Tuning a nanobody against a Pcc1-like KEOPS subunit

The starting design is a nanobody (VHH) that lays its three CDR loops and part of its framework against a mostly helical face of the target, the Pcc1-like subunit of the Halobaculum KEOPS complex. All structures and binding outcomes here are computed predictions, not measurements.

Target sequence: MPAPDAYDHRAVLRFPYPDQRRASVVHGAIAVEVGDIDDERSTAAVDRAGDTVEVTVRARDLVALRAGVNTWTRLVETAETVAATAER

Starting nanobody: EVQLVESGGGVVQPGGSLRLSCAASGSTSGIILMAWYRQAPGKQRELVALINRKDWTYSADSVKGRFTISRVNAKDTVYLQMNSLRPEDTALYYCYMLLLRSGRPLKYWGQGTLVTVSS

Backbone model:
Amino acid sequence: MPAPDAYDHRAVLRFPYPDQRRASVVHGAIAVEVGDIDDERSTAAVDRAGDTVEVTVRARDLVALRAGVNTWTRLVETAETVAATAER
Amino acid sequence: EVQLVESGGGVVQPGGSLRLSCAASGSTSGIILMAWYRQAPGKQRELVALINRKDWTYSADSVKGRFTISRVNAKDTVYLQMNSLRPEDTALYYCYMLLLRSGRPLKYWGQGTLVTVSS
Repeated sequence: MPAPDAYDHRAVLRFPYPDQRRASVVHGAIAVEVGDIDDERSTAAVDRAGDTVEVTVRARDLVALRAGVNTWTRLVETAETVAATAER
Repeated sequence: EVQLVESGGGVVQPGGSLRLSCAASGSTSGIILMAWYRQAPGKQRELVALINRKDWTYSADSVKGRFTISRVNAKDTVYLQMNSLRPEDTALYYCYMLLLRSGRPLKYWGQGTLVTVSS
């Protein structure tokens, strides 16, 4: 969608980690999906500042916002299991 | 559905080299990353190396400088080149794939290939 105001709903998801290396692995794992899982009702951006990965989801309505938030949360949680030094 | 098949494991002397391969079959659209894990007897499974869809790589400190993960572009095959092998590298090595399908993360594991480093 062309205008920022058409995406009236926004969520910022912040994921802190014990160190910059773990945050970098999570960021590297999920940043490639920016644009690939967006649709006409939502978009997302991913950033990393030190030990924290931040995902910003913008959407046209609350249903789309919730769907985007759920999708990115699950992706981050899955990336976290990859980044851990122990896997179950 | 995705299946991962590892190959290339075996018995090698300390200081030797092995190259592991992992071939994916089935629909792999939506790949986020592929990785190698290992599990030694009595130990937890640990991440060894990973490569994402855009060739960013990570290696665990215990293998850095000795192991290299690589991928053939646009193929669903990854390799782990293991050099300067040590007895503590003895483990079952598993291939792993993470993909996103219809907004859902999916995880796949191979059956593993055994690497034994002994004199």

Residues are numbered sequentially along each chain, not by an antibody scheme, and all mutations are in the binder. In CDR1, Ile32 rests on target Glu33 and Leu33 on target Ala29. In CDR2, Arg53 forms salt bridges with target Glu33 and Asp36, while Trp56 and Tyr58 cover target Val25. In CDR3, Leu98, Pro105 and Lys107 gather around target Thr78, and Leu100 meets target Ile37. Framework Leu47 lies against target Val82. Each design is made from and compared with the baseline, the best design so far.

Design 1. Briefly: what does Y58V/L98I/P105F do to binding?

Result: It greatly impairs predicted binding. Tyr58 lies on target Arg21 and Val25, Leu98 on target Thr78, and Pro105 on target Arg74 and Thr78. With all three replaced, the binder cannot be placed reliably, and no single mutation can be blamed. The starting design remains the baseline.

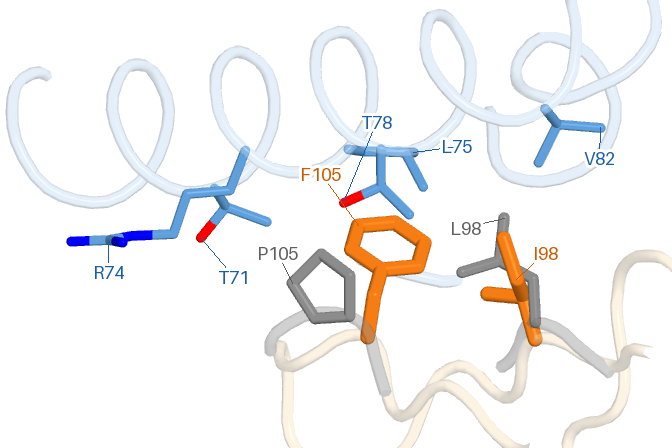
P105F and L98I are laid onto the earlier pose near target Arg74, Thr78 and Val82, with old side chains gray, new ones orange and target residues blue. These views use one predicted model apiece and draw its polar contacts as dashes; some don't hold up in repeat predictions, and the text doesn't count them.

Design 2. Does L33F reduce the binder's affinity for the target?

Result: No, predicted affinity rises sharply. Phe33 keeps leucine's contact with target Ala29 and also reaches target Val82, so the ring probably helps by spanning two helices. Binder Ile32 trades target Glu33 for Ile30, and binder Leu50 and Asn52 settle on target Ala29. Binder Arg53 gives up its salt bridge to target Glu33 and its hydrogen bond to the target Val32 backbone. L33F is carried forward.

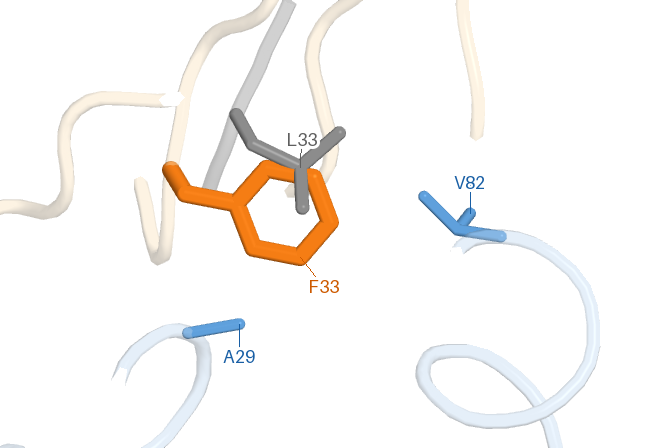
L33F is shown with target Ala29 and Val82.

Design 3. Does Y58F weaken binding?

Result: No, modelled binding looks unaffected. The CDR2 ring stays on target Val25 and adds contacts with target Arg21 and Ala86, to no evident benefit. The tyrosine hydroxyl seems dispensable, but the baseline keeps Tyr58.

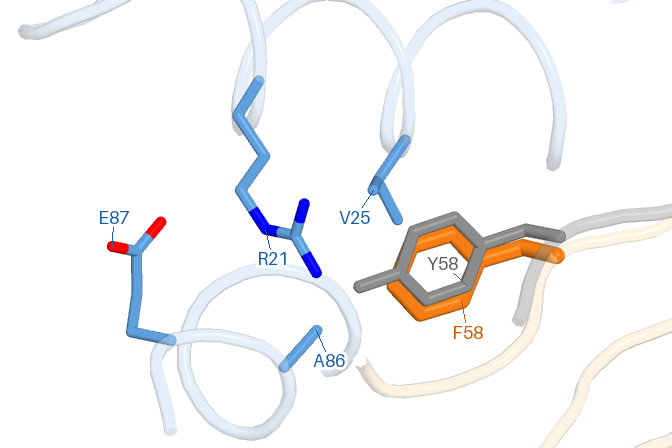
Y58F is shown with target Arg21, Val25 and Ala86.

Design 4. If the baseline acquires I32L, which way does binding move?

Result: Steeply downward, the prediction says. Ile32 in CDR1 nestles among target Ile30, Val32 and Leu75, whereas the leucine variant finds no dependable pose. The two side chains match in size and are both hydrophobic, which suggests that this patch is sensitive to where the chain branches. Ile32 stays.

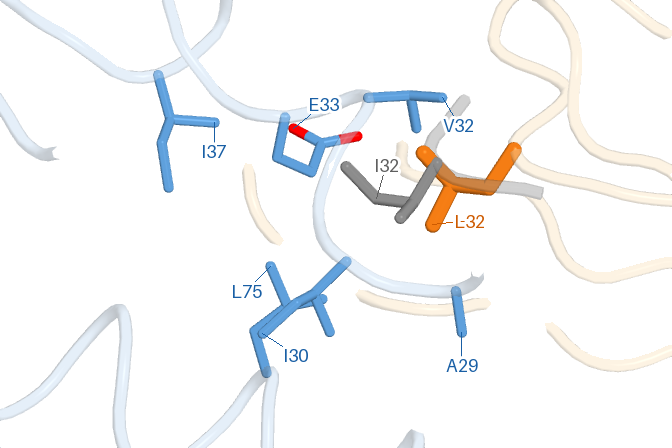
I32L is shown with target Ile30, Val32 and Leu75.

Design 5. True or false: the R104L variant binds less tightly than the baseline?

Result: False; computed binding is roughly equal. Arg104 in CDR3 has no lasting contact with the target. Leucine leans on target Arg74, while binder Asn52 loses touch with target Ala29. The exchange brings no apparent gain and is not kept.

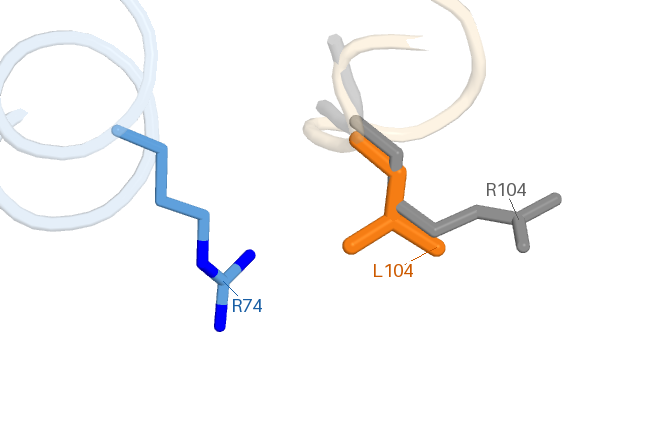
R104L is shown with target Arg74.

Design 6. Would I32M strengthen the binder's grip?

Result: No, the predicted grip is far weaker. Isoleucine's fit against target Ile30, Val32 and Leu75 gives way to an uncertain placement of the binder. Methionine, like leucine, lacks a branch next to the backbone, so that compact, stiff shape may be what the site needs. The baseline is unchanged.

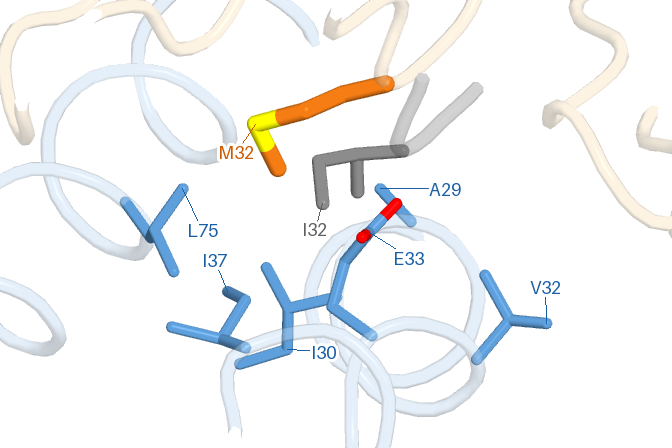
I32M is shown with target Ile30, Val32 and Leu75.

Design 7. Briefly: what does R53Y do to binding?

Result: It severely impairs modelled binding. Arg53 lies against target Val32 and pairs with the negative charge of target Asp36. The tyrosine variant yields no trustworthy complex. Either the lost charge or the rigid, bulky ring could be responsible, and this design cannot separate them. The mutation is dropped.

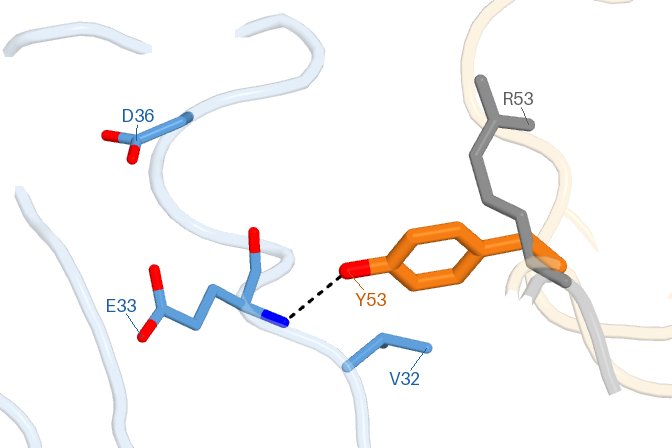
R53Y is shown with target Val32, Glu33 and Asp36.

Design 8. Does L100W reduce the binder's affinity?

Result: Yes, predicted affinity falls a long way. Leu100 touches target Ile37 and Thr71. Tryptophan keeps both and adds target Leu75, and binder Ile32 gains target Ile37. These contacts do not explain the loss, a reminder that touching more of the target need not mean fitting it better. Leu100 stays.

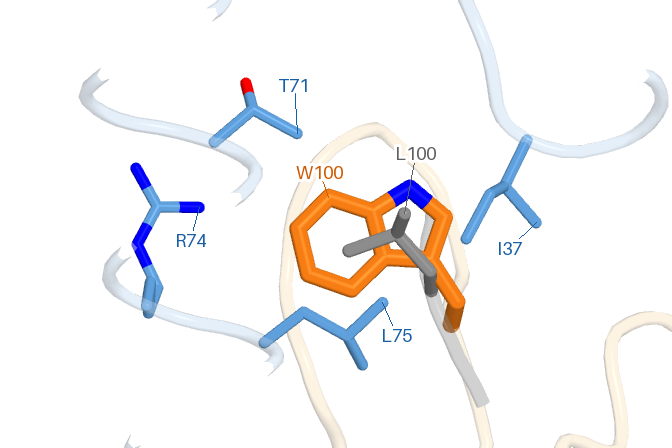
L100W is shown with target Ile37, Thr71 and Leu75.

Design 9. Does F33L/Y96D/L100R weaken binding?

Result: Yes, it is predicted to weaken it greatly. In the baseline, Phe33 covers target Ala29 and Val82, Tyr96 also meets that valine, and Leu100 sits on target Ile37 and Thr71. The variant, which has no reliable pose, undoes L33F and puts charges at two packing positions. Each change could plausibly hurt, but their shares are unknown, and none is kept.

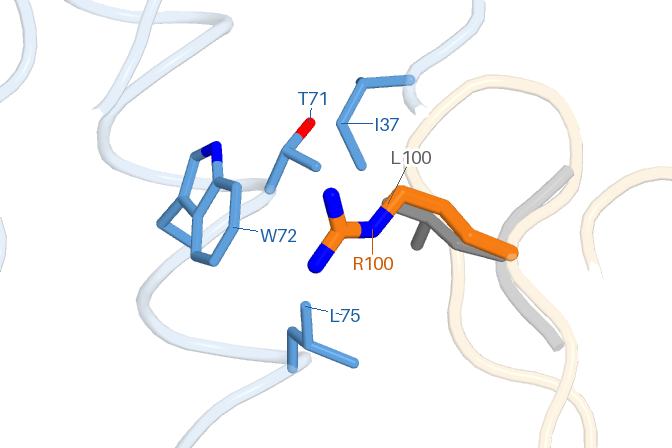
L100R is laid onto the earlier pose near target Ile37, Thr71 and Leu75.

Design 10. If the baseline acquires S102R, which way does binding move?

Result: Probably nowhere; the prediction stays flat. Ser102 in CDR3 only grazes target Asp38. Arginine could in principle pair with that acid, but it makes no persistent contact with the target, which may be why little changes. The baseline stands.

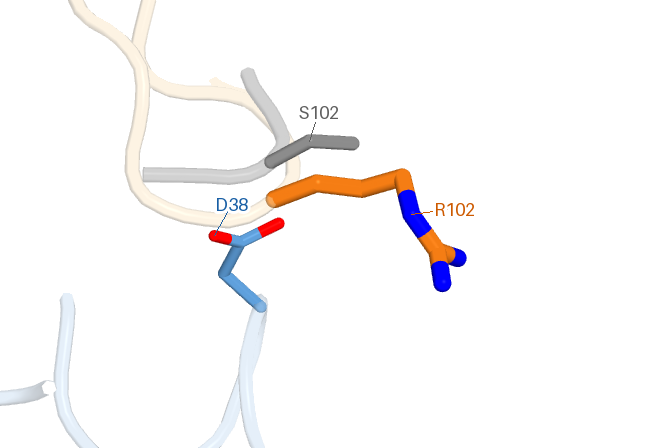
S102R is shown with target Asp38.

Design 11. True or false: the G30Y variant binds less tightly than the baseline?

Result: True, it is expected to bind far less tightly. Gly30 in CDR1 has no regular partner, whereas tyrosine hydrogen-bonds to target Glu33 and presses on target Ile37. Other contacts appear too, including a salt bridge from binder Arg53 to target Glu33. However, binder Ile32 leaves target Ile30 and binder Leu100 leaves target Thr71. The new contacts may come at the cost of more valuable packing. Gly30 stays.

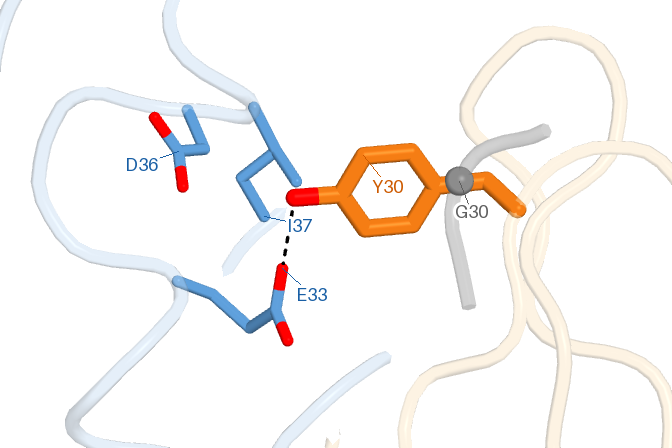
G30Y is shown with target Glu33, Asp36 and Ile37.

Design 12. Would F33I strengthen the binder's grip?

Result: No, the modelled grip is much weaker. Isoleucine holds target Ala29 but no longer reaches target Val82, and the pose shifts. Binder Ile32 and Arg53 return to their starting contacts with target Glu33, and binder Leu50 and Asn52 come off target Ala29. Like leucine, isoleucine seems too small to bridge the helices, so Phe33 stays.

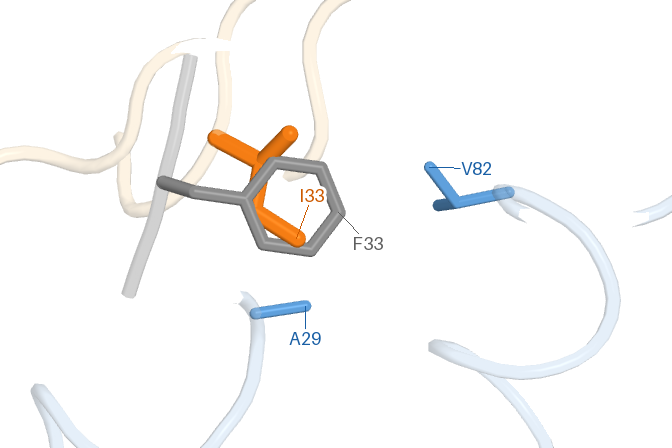
F33I is shown with target Ala29 and Val82.

Design 13. Briefly: what does L100E do to binding?

Result: It impairs predicted binding by a wide margin. Leucine rests on target Ile37 and Thr71, but with glutamate no convincing pose emerges. A carboxylate is costly to pull out of water, and these uncharged neighbours probably offer little in return. The baseline keeps Leu100.

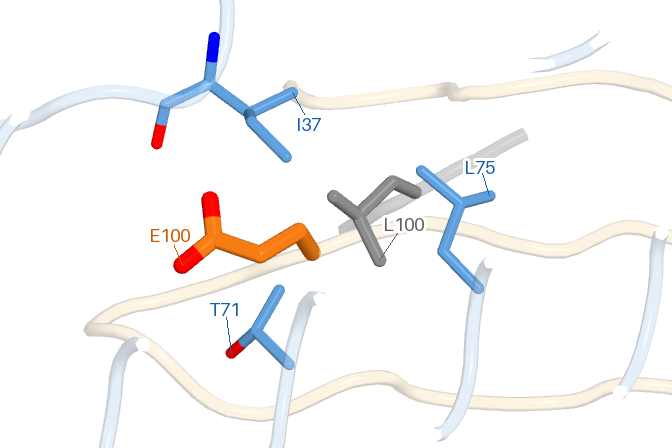
L100E is shown with target Ile37, Thr71 and Leu75.

Design 14. Does K54R reduce the binder's affinity?

Result: No, computed affinity seems steady. Lys54 in CDR2 lies along target Val32 and Glu33, forming a salt bridge with the latter. Arginine retains only the packing against that glutamate, suggesting that the bridge contributes little. The mutation is not adopted.

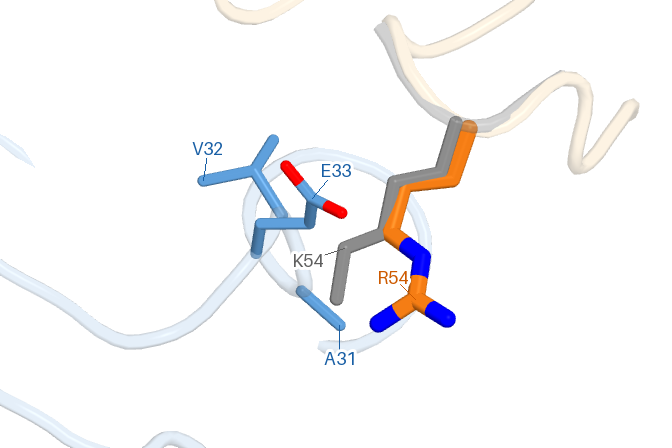
K54R is shown with target Ala31, Val32 and Glu33.

Design 15. Does R53S/L98A/S102G weaken binding?

Result: No, it strengthens predicted binding. All three side chains shrink. Ser53 loses arginine's salt bridge to target Asp36 and just brushes target Val32, Ala98 scarcely reaches target Thr78, and Gly102 loses a faint contact with target Asp38. Meanwhile, binder Phe33 gains target Thr78 and binder Leu100 gains target Leu75, though binder Asn52 leaves target Ala29. Less bulk may let the hydrophobic residues seat better, but no one mutation can take the credit. All three enter the baseline.

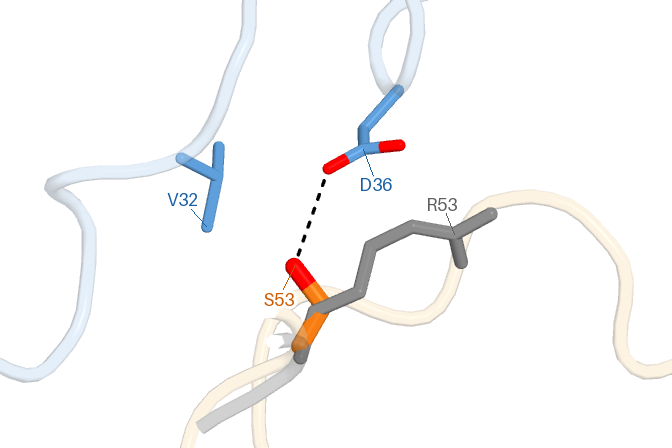
R53S is shown with target Val32 and Asp36.

Design 16. If the baseline acquires A98V, which way does binding move?

Result: Upward, according to the prediction. Valine restores the packing on target Thr78 that alanine hardly makes, plausibly by filling a small gap. In the framework, Leu47 meets target Thr85 and Ser62 hydrogen-bonds to target Glu87, although binder Glu46 also nears that like charge. Binder Ile32, Phe33 and Tyr96 lose target Leu75, Thr78 and Val82 respectively, so the gain may reflect a wider resettling. A98V is carried forward.

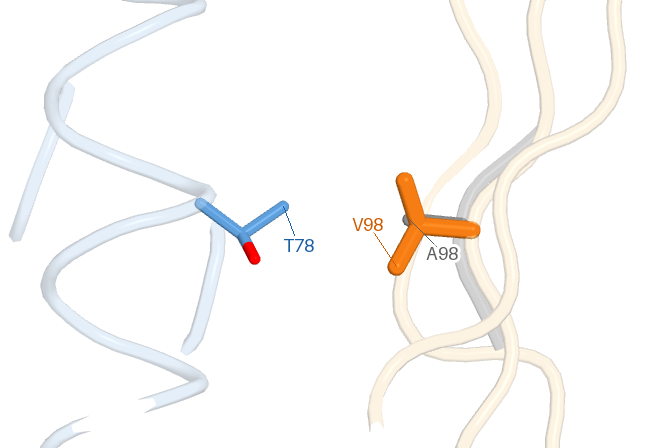
A98V is shown with target Thr78.

Design 17. True or false: the Y58L variant binds less tightly than the baseline?

Result: False; predicted binding is about the same. Tyr58 here touches target Val25 and Ala86, and leucine keeps only the valine. A sizeable nonpolar side chain appears to suffice, with or without a ring. The baseline keeps Tyr58.

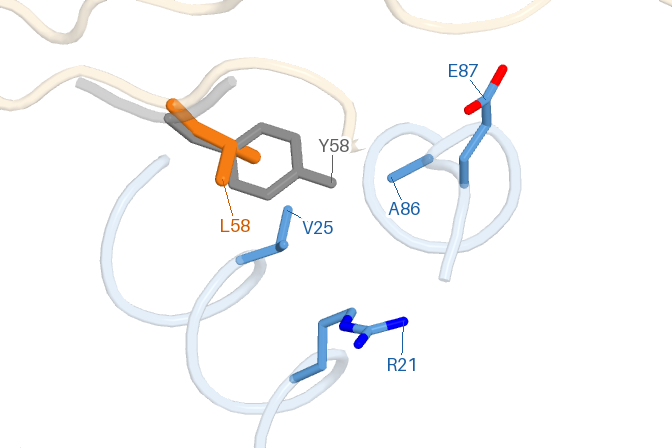
Y58L is shown with target Arg21, Val25 and Ala86.

The best design overall is Design 16. It differs from the start by L33F/R53S/L98V/S102G, has a confidently modelled interface, and is predicted to bind far better.

Final nanobody: EVQLVESGGGVVQPGGSLRLSCAASGSTSGIIFMAWYRQAPGKQRELVALINSKDWTYSADSVKGRFTISRVNAKDTVYLQMNSLRPEDTALYYCYMVLLRGGRPLKYWGQGTLVTVSS

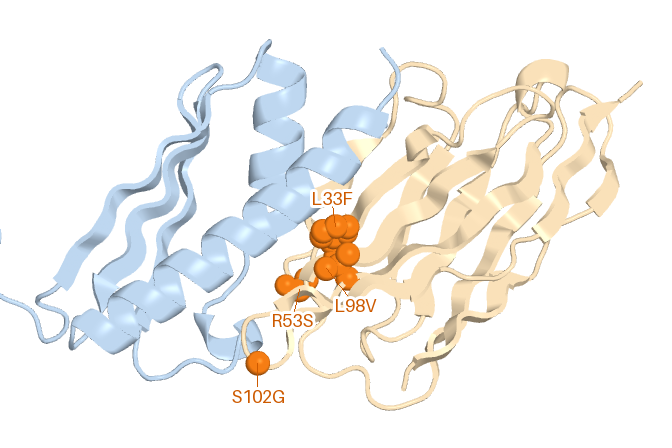
The whole final complex is shown with the target pale blue, the binder pale orange and the side chains that differ from the start as orange spheres.

For this target, the predictions favor closely fitted hydrophobic side chains in CDR1 and CDR3. Binder position 33 does best with a phenylalanine ring spanning target Ala29 and Val82, and position 32 with isoleucine against target Ile30 and Val32. Binder position 100 favors a medium-sized, uncharged leucine on target Ile37, Thr71 and Leu75. At binder position 98, valine on target Thr78 is preferred to alanine, though it is never compared with leucine on its own.

Around this core, a small polar serine is accommodated at binder position 53, where it hydrogen-bonds to target Asp36 in the final model, and the framework lies along target Thr85 to Arg88. Binder positions 54, 58, 102 and 104 tolerate the single mutations tried, without gain. The predictions argue against leucine or methionine at binder position 32, smaller aliphatic residues at 33, tyrosine at 30 or 53, and tryptophan or a negative charge at 100. Overall, they favor preserving the fit of the hydrophobic core over adding contacts or salt bridges around it.